User: A tryptophan on one strand of this target, a SLAP domain-containing protein from Virgibacillus, meets two loops of the starting nanobody.

Target: MQKLKFHPAWERTLSAKDRTQIESIFQDSKLSSEEQIQFTPVWQATNYKKELLITVLIHNTGKTAFTFDNQKMAYTQNGETIAESTFTLPVSIHEQTSMPWTFIFPTGSFSKKETYHSGTLAMKDF

Starting nanobody: QVQLQESGGGLVQPGGSLRLSCAASGTISDTQILGWYRQAPGKERELVASILVDERTGYAESVEGRFTISRDNVKNTLYLQMNSLKPEDTAMYYCRDLFSDSWGQGTQVTVSS

Predicted complex (target, then binder):
């Protein structure tokens, strides 16, 4: 059975409101059995360096842990790729576990014209 | 791996204020979560404040409203502003990347009249 699990540090940092929102998003997530790794959007923000911060639930619906190691990722809105980068995460995602994570896309890797409300994060290139 | 060094501890009277600094050897702007721990004599280390990469913050109940964590990504420095200090805040304070396995030397805070 798929489980939502916060890293302890995330759990301590989240307000009750933010935790409830993430729990609701997890419960409403429609997960496919055909993809081991899937993403559900949670938040989007921009930092002072104008980097794009995409917070998602990472879902591992598989039977083995998954590790992001130089994994190419793209963020798409309205059929347009607005950001691309590669990521190595310091943690593995355990089997049948969902976990929040923020992916940071560098300045210049995204469209500058945008009242985008949500988009789709996906792994690319194999 | 970011190396972190604590400073700014000292002796302060109850009700006083102190600002701890945590200098990083590398970029902290893309670190998922940074935090301050403390360890009082005879106690286990406890996380007292944390800050996510999108600057959401969290605090232990014992320090909420009195302590403020912040980060200066330009200076690669994490801060802990401690106000209304109490004797029970006396501890060794450590800053840390919460995904790291290592601990620095810490900085001592002593609250005593």
């Amino acid at each position: 059975m798929q489980k939502l699990k916060f890293h302890p540090a995330w759990e301590r940092t989240l307000s009750a409101k933010d935790r409830t929102q993430i729990e609701s998003i997890f419960q409403d997530s429609k997960l496919s059995s055909e993809e081991q790794i899937q993403f559900t959007p949670v938040w989007q923000a921009t930092n002072y360096k104008k980097e794009l911060l995409i917070t998602v639930l990472i879902h591992n619906t598989g039977k083995t842990a998954f590790t992001f190691d130089n994994q190419k990722m793209a963020y798409t809105q309205n059929g347009e790729t607005i950001a691309e980068s590669t990521f190595t995460l310091p943690v593995s995602i355990h089997e049948q576990t969902s976990m929040p994570w923020t992916f940071i896309f560098p300045t210049g890797s995204f469209s500058k014209k945008e009242t985008y409300h949500s988009g789709t994060l996906a792994m690319k290139d194999f | 791996q970011v190396q972190l060094q604590e400073s700014g501890g000292g002796l302060v009277q109850p009700g006083g204020s102190l600002r701890l600094s945590c200098a990083a050897s590398g970029t902290i702007s893309d670190t998922q979560i940074l935090g301050w721990y403390r360890q009082a004599p005879g106690k286990e280390r406890e996380l007292v404040a944390s800050i996510l990469v999108d600057e959401r913050t969290g605090y232990a109940e014992s320090v909420e409203g009195r302590f403020t964590i912040s980060r200066d990504n330009v200076k690669n420095t994490l801060y802990l502003q401690m106000n209304s200090l109490k004797p029970e805040d006396t501890a060794m304070y450590y800053c840390r990347d919460l995904f790291s396995d290592s601990w620095g030397q810490g900085t001592q805070v002593t609250v005593s009249s």

How are these numbered, and what is known about their binding?

Advisor: Numbering runs sequentially along each chain, without an antibody scheme; that tryptophan is the target's Trp101. Every structure and outcome here is a computed prediction, not a measurement. Each trial is compared with the reference, the best design so far.

User: What does Leu98Glu in CDR3 do?

Advisor: It ranks higher and becomes the reference. Leucine rests against the target's Ala9. Glutamate keeps that contact and adds a salt bridge to the target's Arg12, which probably explains the gain.

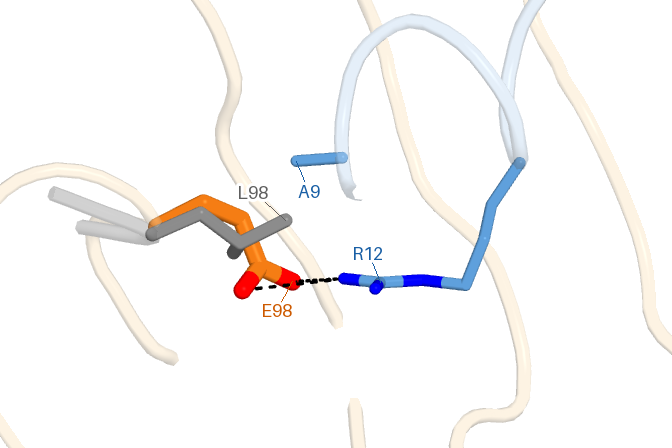
Leu98Glu beside the target's Ala9 and Arg12, with the old side chain gray, the new one orange and target residues blue. Only one of the repeated predictions is pictured each time, with dashes for its possible hydrogen bonds; a bond that most other predictions lack is treated as absent in the text.

User: And Ser50Asn in CDR2?

Advisor: That ranks far lower. Serine hydrogen-bonds to the target's Thr13, whereas with asparagine the nanobody cannot be placed reliably. The larger amide may not fit.

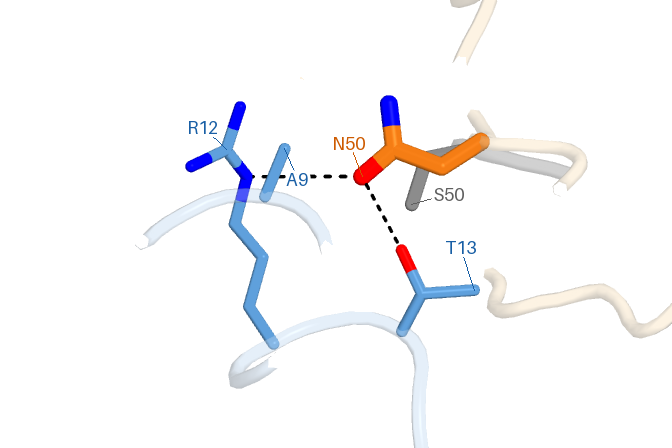
Ser50Asn with the target's Ala9, Arg12 and Thr13.

User: How does Phe99Val in CDR3 fare?

Advisor: Valine ranks lower. The phenylalanine ring lies against the target's His7, Pro90, Val91 and Trp101, while valine reaches only Pro90 and Trp101, suggesting it underfills this largely nonpolar patch. The binder's Arg96 also comes near the like-charged target Arg12.

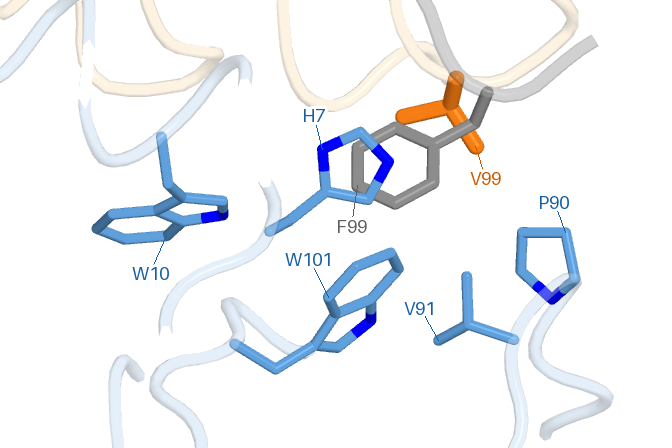
Phe99Val with the target's His7, Trp10, Pro90, Val91 and Trp101.

User: What about Arg56Val in CDR2?

Advisor: The design ranks far lower. Arginine lies along the target's Trp43 and forms a salt bridge with its Asp18. Valine has neither the reach nor the charge, and no trustworthy complex emerges.

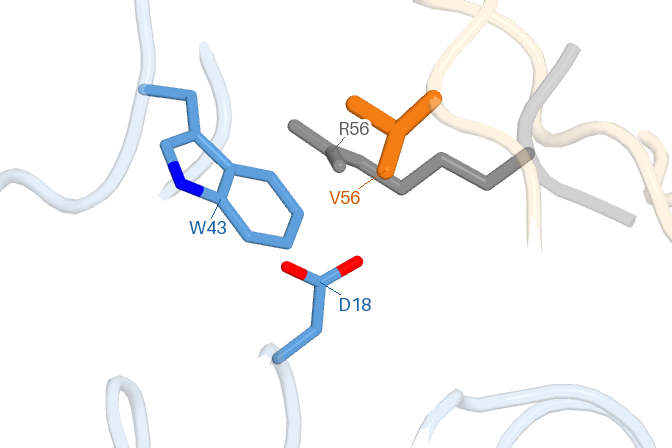
Arg56Val with the target's Asp18 and Trp43.

User: And Ile33Tyr in CDR1?

Advisor: Tyrosine ranks far lower. Isoleucine touches the target's Ala9 and Trp10; tyrosine trades Trp10 for His7. Elsewhere, the binder's Glu98 loses its salt bridge and its Val74 leaves the target's Tyr48, so the bulky ring may be shifting the whole nanobody.

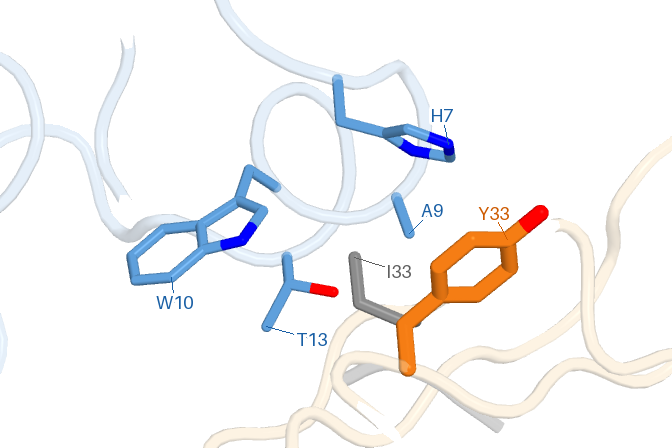
Ile33Tyr with the target's His7, Ala9, Trp10 and Thr13.

User: Where does Ser29Asp in CDR1 land?

Advisor: It ranks higher, and the reference now carries it along with Glu98. Serine only grazes the target's Lys49, Glu51 and Ile104. Aspartate forms a salt bridge with Lys49, which apparently outweighs sitting near the negative Glu51.

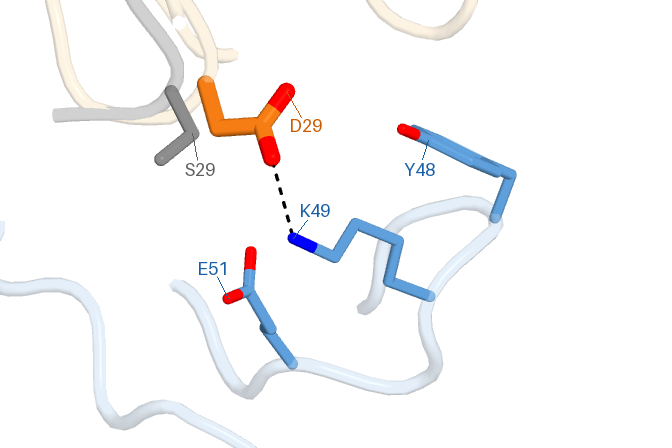
Ser29Asp with the target's Tyr48, Lys49 and Glu51.

User: What comes of Asp54Ile in CDR2?

Advisor: This change ranks far higher and joins the reference. Aspartate makes only glancing contact with the target's Trp43, Leu53 and Thr55. Isoleucine settles against Trp43, Gln44, Ala45 and Leu53, a mostly nonpolar strand surface that likely suits a hydrocarbon better than a charge. The binder's Ile33, Leu47 and Ser50 also make new contacts with the target's Thr13, and its Asp29 is no longer close to Glu51.

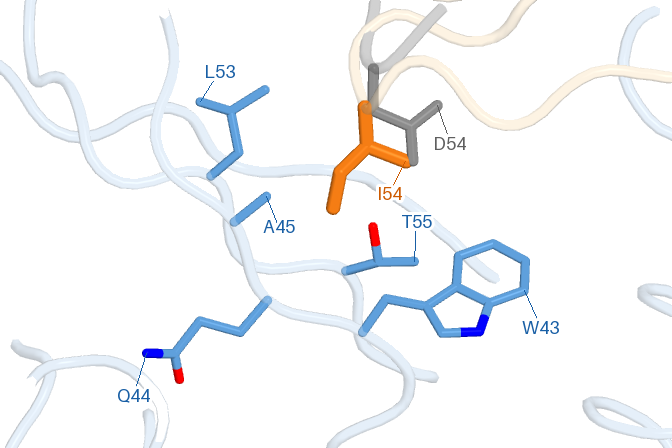
Asp54Ile with the target's Trp43, Gln44, Ala45, Leu53 and Thr55.

User: How about Gln32His in CDR1?

Advisor: Histidine ranks lower. Glutamine leans on the target's Trp101 and hydrogen-bonds to the backbone of its Thr102. Histidine holds no lasting contact, perhaps because its rigid ring cannot reproduce the flexible amide's geometry.

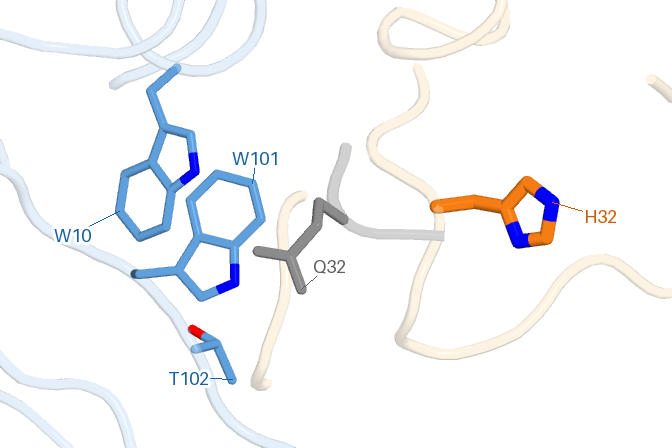
Gln32His with the target's Trp10, Trp101 and Thr102.

User: What happens with Ile54Val?

Advisor: It ranks lower. One carbon smaller, valine keeps the target's Leu53 but loses Trp43, Gln44 and Ala45. Nonpolar character alone seems insufficient without the reach.

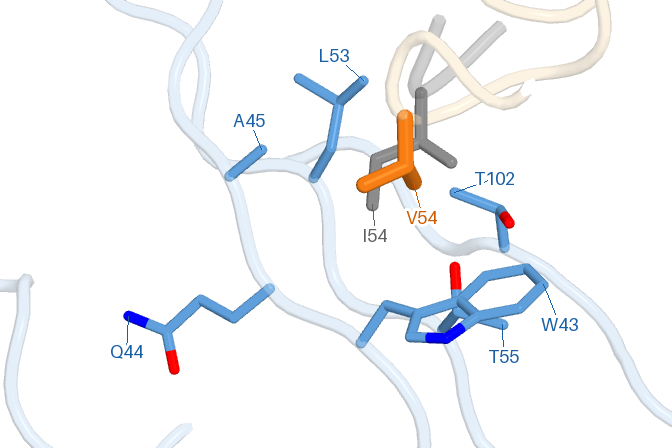
Ile54Val with the target's Trp43, Gln44, Ala45, Leu53, Thr55 and Thr102.

User: And Ile54Phe?

Advisor: Phenylalanine ranks far lower. It touches the same target residues as isoleucine, so the cause may lie elsewhere. The binder's Asp29 loses its bonds to the target's Tyr48 and Lys49, and its Gln32 leaves Trp101, as though accommodating the ring displaces CDR1.

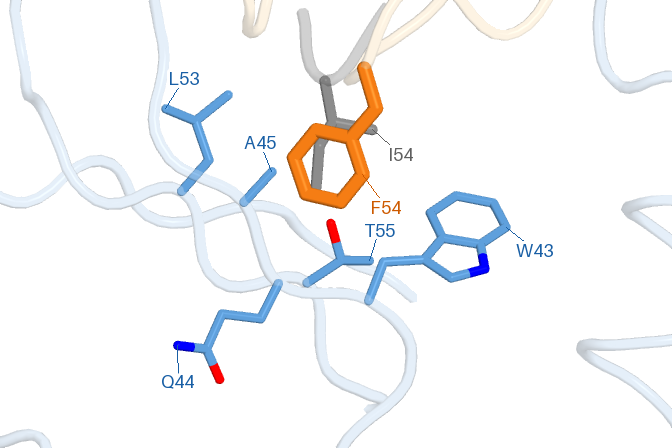
Ile54Phe with the target's Trp43, Gln44, Ala45, Leu53 and Thr55.

User: How does Ile54Ala compare?

Advisor: It ranks lower than the reference. Alanine merely brushes the target's Ala45 and Leu53, leaving isoleucine's patch largely uncovered. The binder's Asp29 and Gln32 lose the same contacts as with phenylalanine, so a poor fit in either direction may unsettle CDR1.

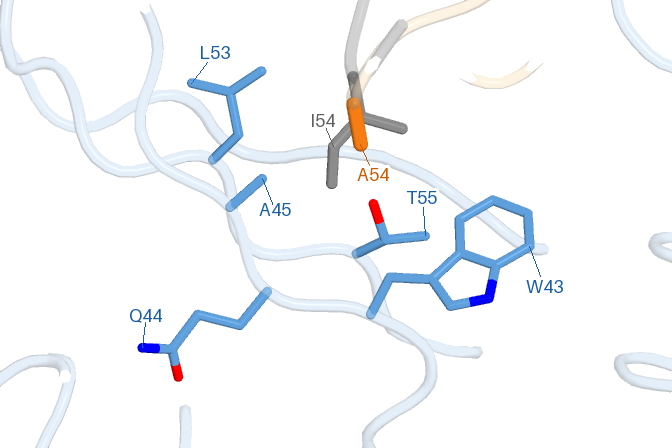
Ile54Ala with the target's Trp43, Gln44, Ala45, Leu53 and Thr55.

User: What about Gln32Met?

Advisor: Methionine ranks lower. It has similar length and flexibility, yet keeps neither the contact with the target's Trp101 nor the bond to Thr102, and the binder's Asp29 loses its salt bridge. Together with histidine, this suggests the amide itself matters.

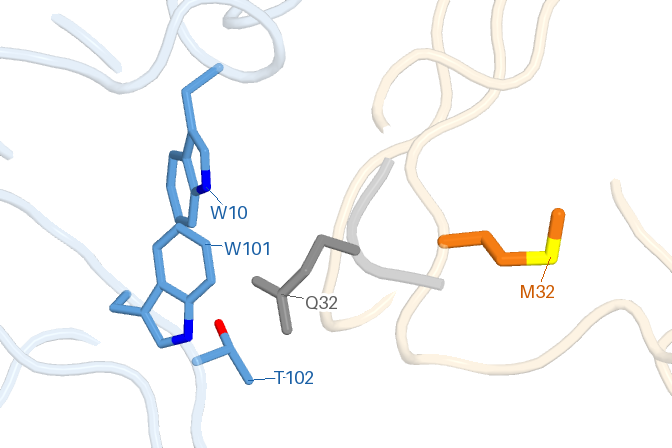
Gln32Met with the target's Trp10, Trp101 and Thr102.

User: And Asp30Leu in CDR1?

Advisor: That design ranks lower. Aspartate hardly meets the target's Ile104, while leucine rests against it. The contacts do not explain the drop.

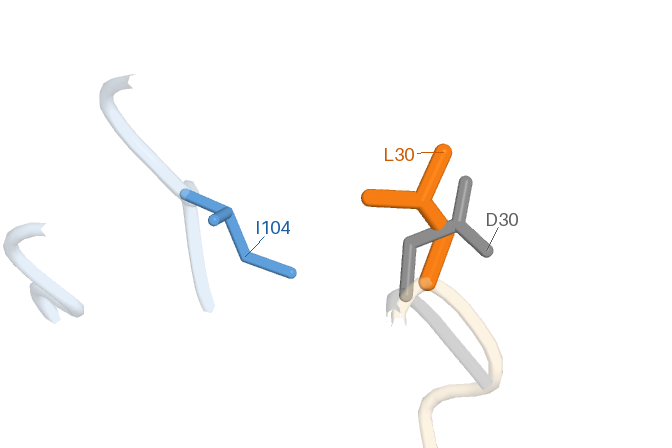
Asp30Leu with the target's Ile104.

User: What does Ser50Thr do?

Advisor: It ranks lower. Like serine, threonine touches the target's Thr13 and hydrogen-bonds to its backbone, but the binder's Asp29 loses its hydrogen bond to the target's Tyr48. Given the asparagine result, there may be little room for anything larger than serine.

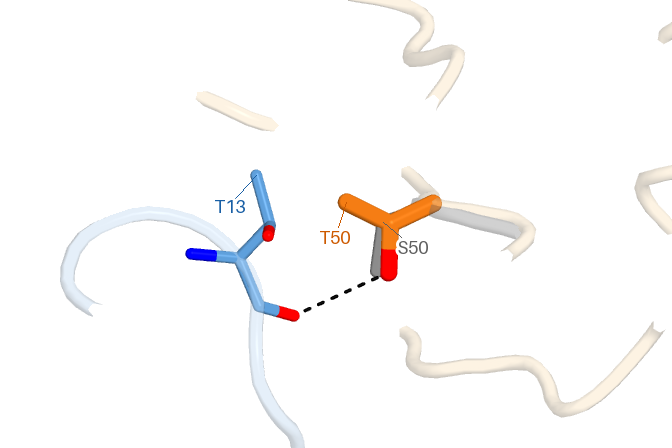
Ser50Thr with the target's Thr13.

User: How does Arg56Ile fare?

Advisor: Isoleucine ranks far lower. It still touches the target's Trp43 but gives up the salt bridge to Asp18, and the binder's Leu52 comes away from Trp43. As with valine, the likely cost is losing a long, positive side chain.

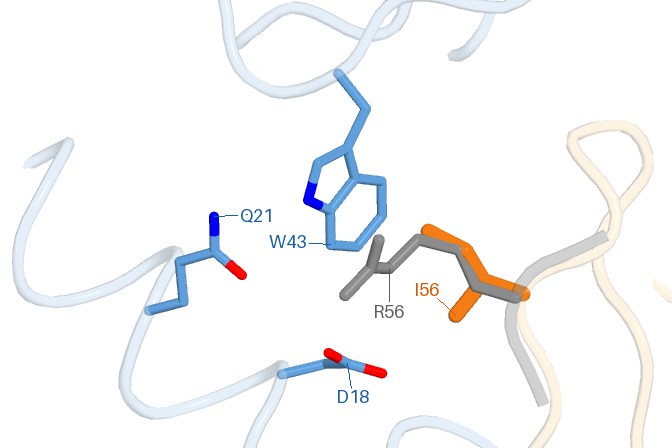
Arg56Ile with the target's Asp18, Gln21 and Trp43.

User: And Arg96Tyr in CDR3?

Advisor: The two rank about level, so the reference stays. Arginine sits near the target's positive Arg12, which tyrosine only skims. Any relief from repulsion may be offset by the binder's Glu98 losing its contact with the target's Ala9 and its backbone hydrogen bond to Arg12.

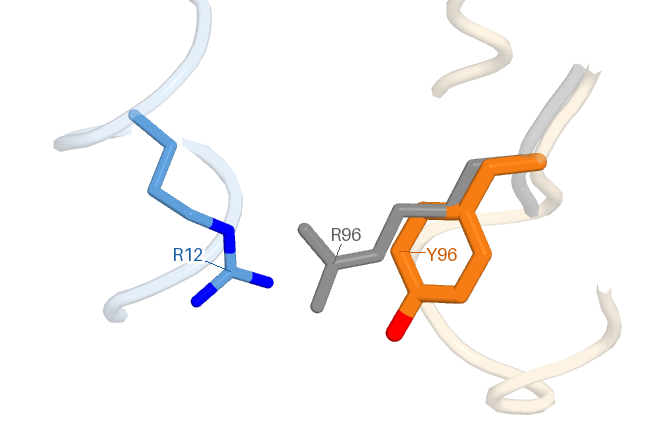
Arg96Tyr with the target's Arg12.

User: What about Arg96Ser?

Advisor: Serine ranks lower. It removes the like charge near the target's Arg12 but makes no consistent contact itself. The binder's Glu98 again leaves the target's Ala9, and its Asp29 loses the hydrogen bond to Tyr48. Since tyrosine holds level, bulk here may help support the loop.

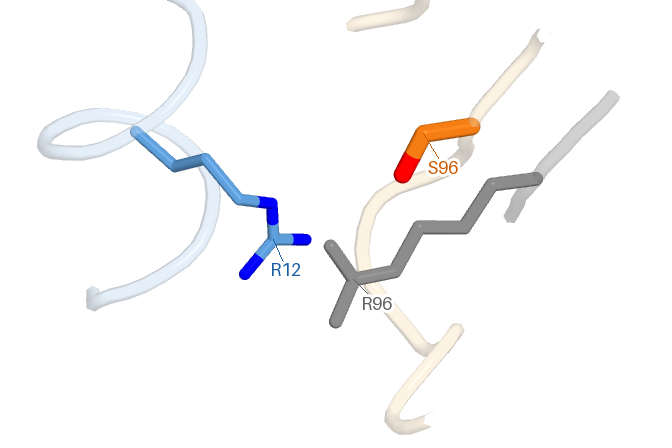
Arg96Ser with the target's Arg12.

User: Which design is best overall?

Advisor: The one carrying Leu98Glu, Ser29Asp and Asp54Ile. It ranks far higher than the start and its interface is predicted with confidence, though whether it really binds is unknown.

Final nanobody: QVQLQESGGGLVQPGGSLRLSCAASGTIDDTQILGWYRQAPGKERELVASILVIERTGYAESVEGRFTISRDNVKNTLYLQMNSLKPEDTAMYYCRDEFSDSWGQGTQVTVSS

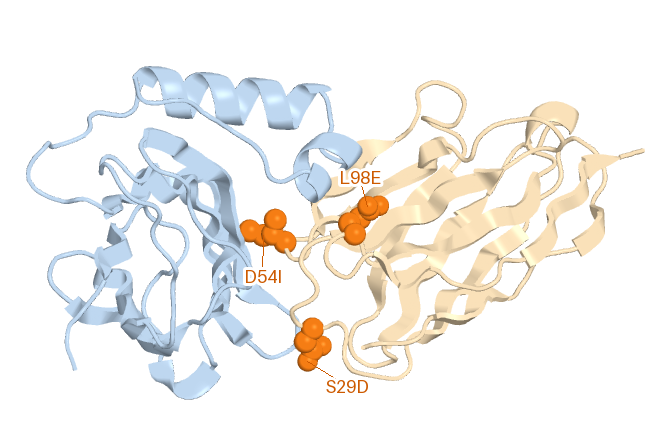
The whole final complex, with the target pale blue, the binder pale orange and the side chains that differ from the start as orange spheres.

User: So what does this target want from a binder?

Advisor: The predictions favor nonpolar side chains of the right size, combined with complementary charges. The binder's Ile54 covers the target's Trp43, Ala45 and Leu53, while its Ile33 and Phe99 meet the helix bearing Ala9 and Trp10, with Phe99 also reaching Trp101. The binder's Arg56, Glu98 and Asp29 pair with the target's Asp18, Arg12 and Lys49, respectively. Its Gln32 and Ser50 supply an amide and a small hydroxyl for the backbones of the target's Thr102 and Thr13.

On the binder, the predictions argue against aromatic rings at 33 and 54, smaller side chains at 54 and 99, and nonpolar replacements for Arg56. They also disfavor enlarging Ser50, replacing the amide at 32, leucine at 30 and serine at 96.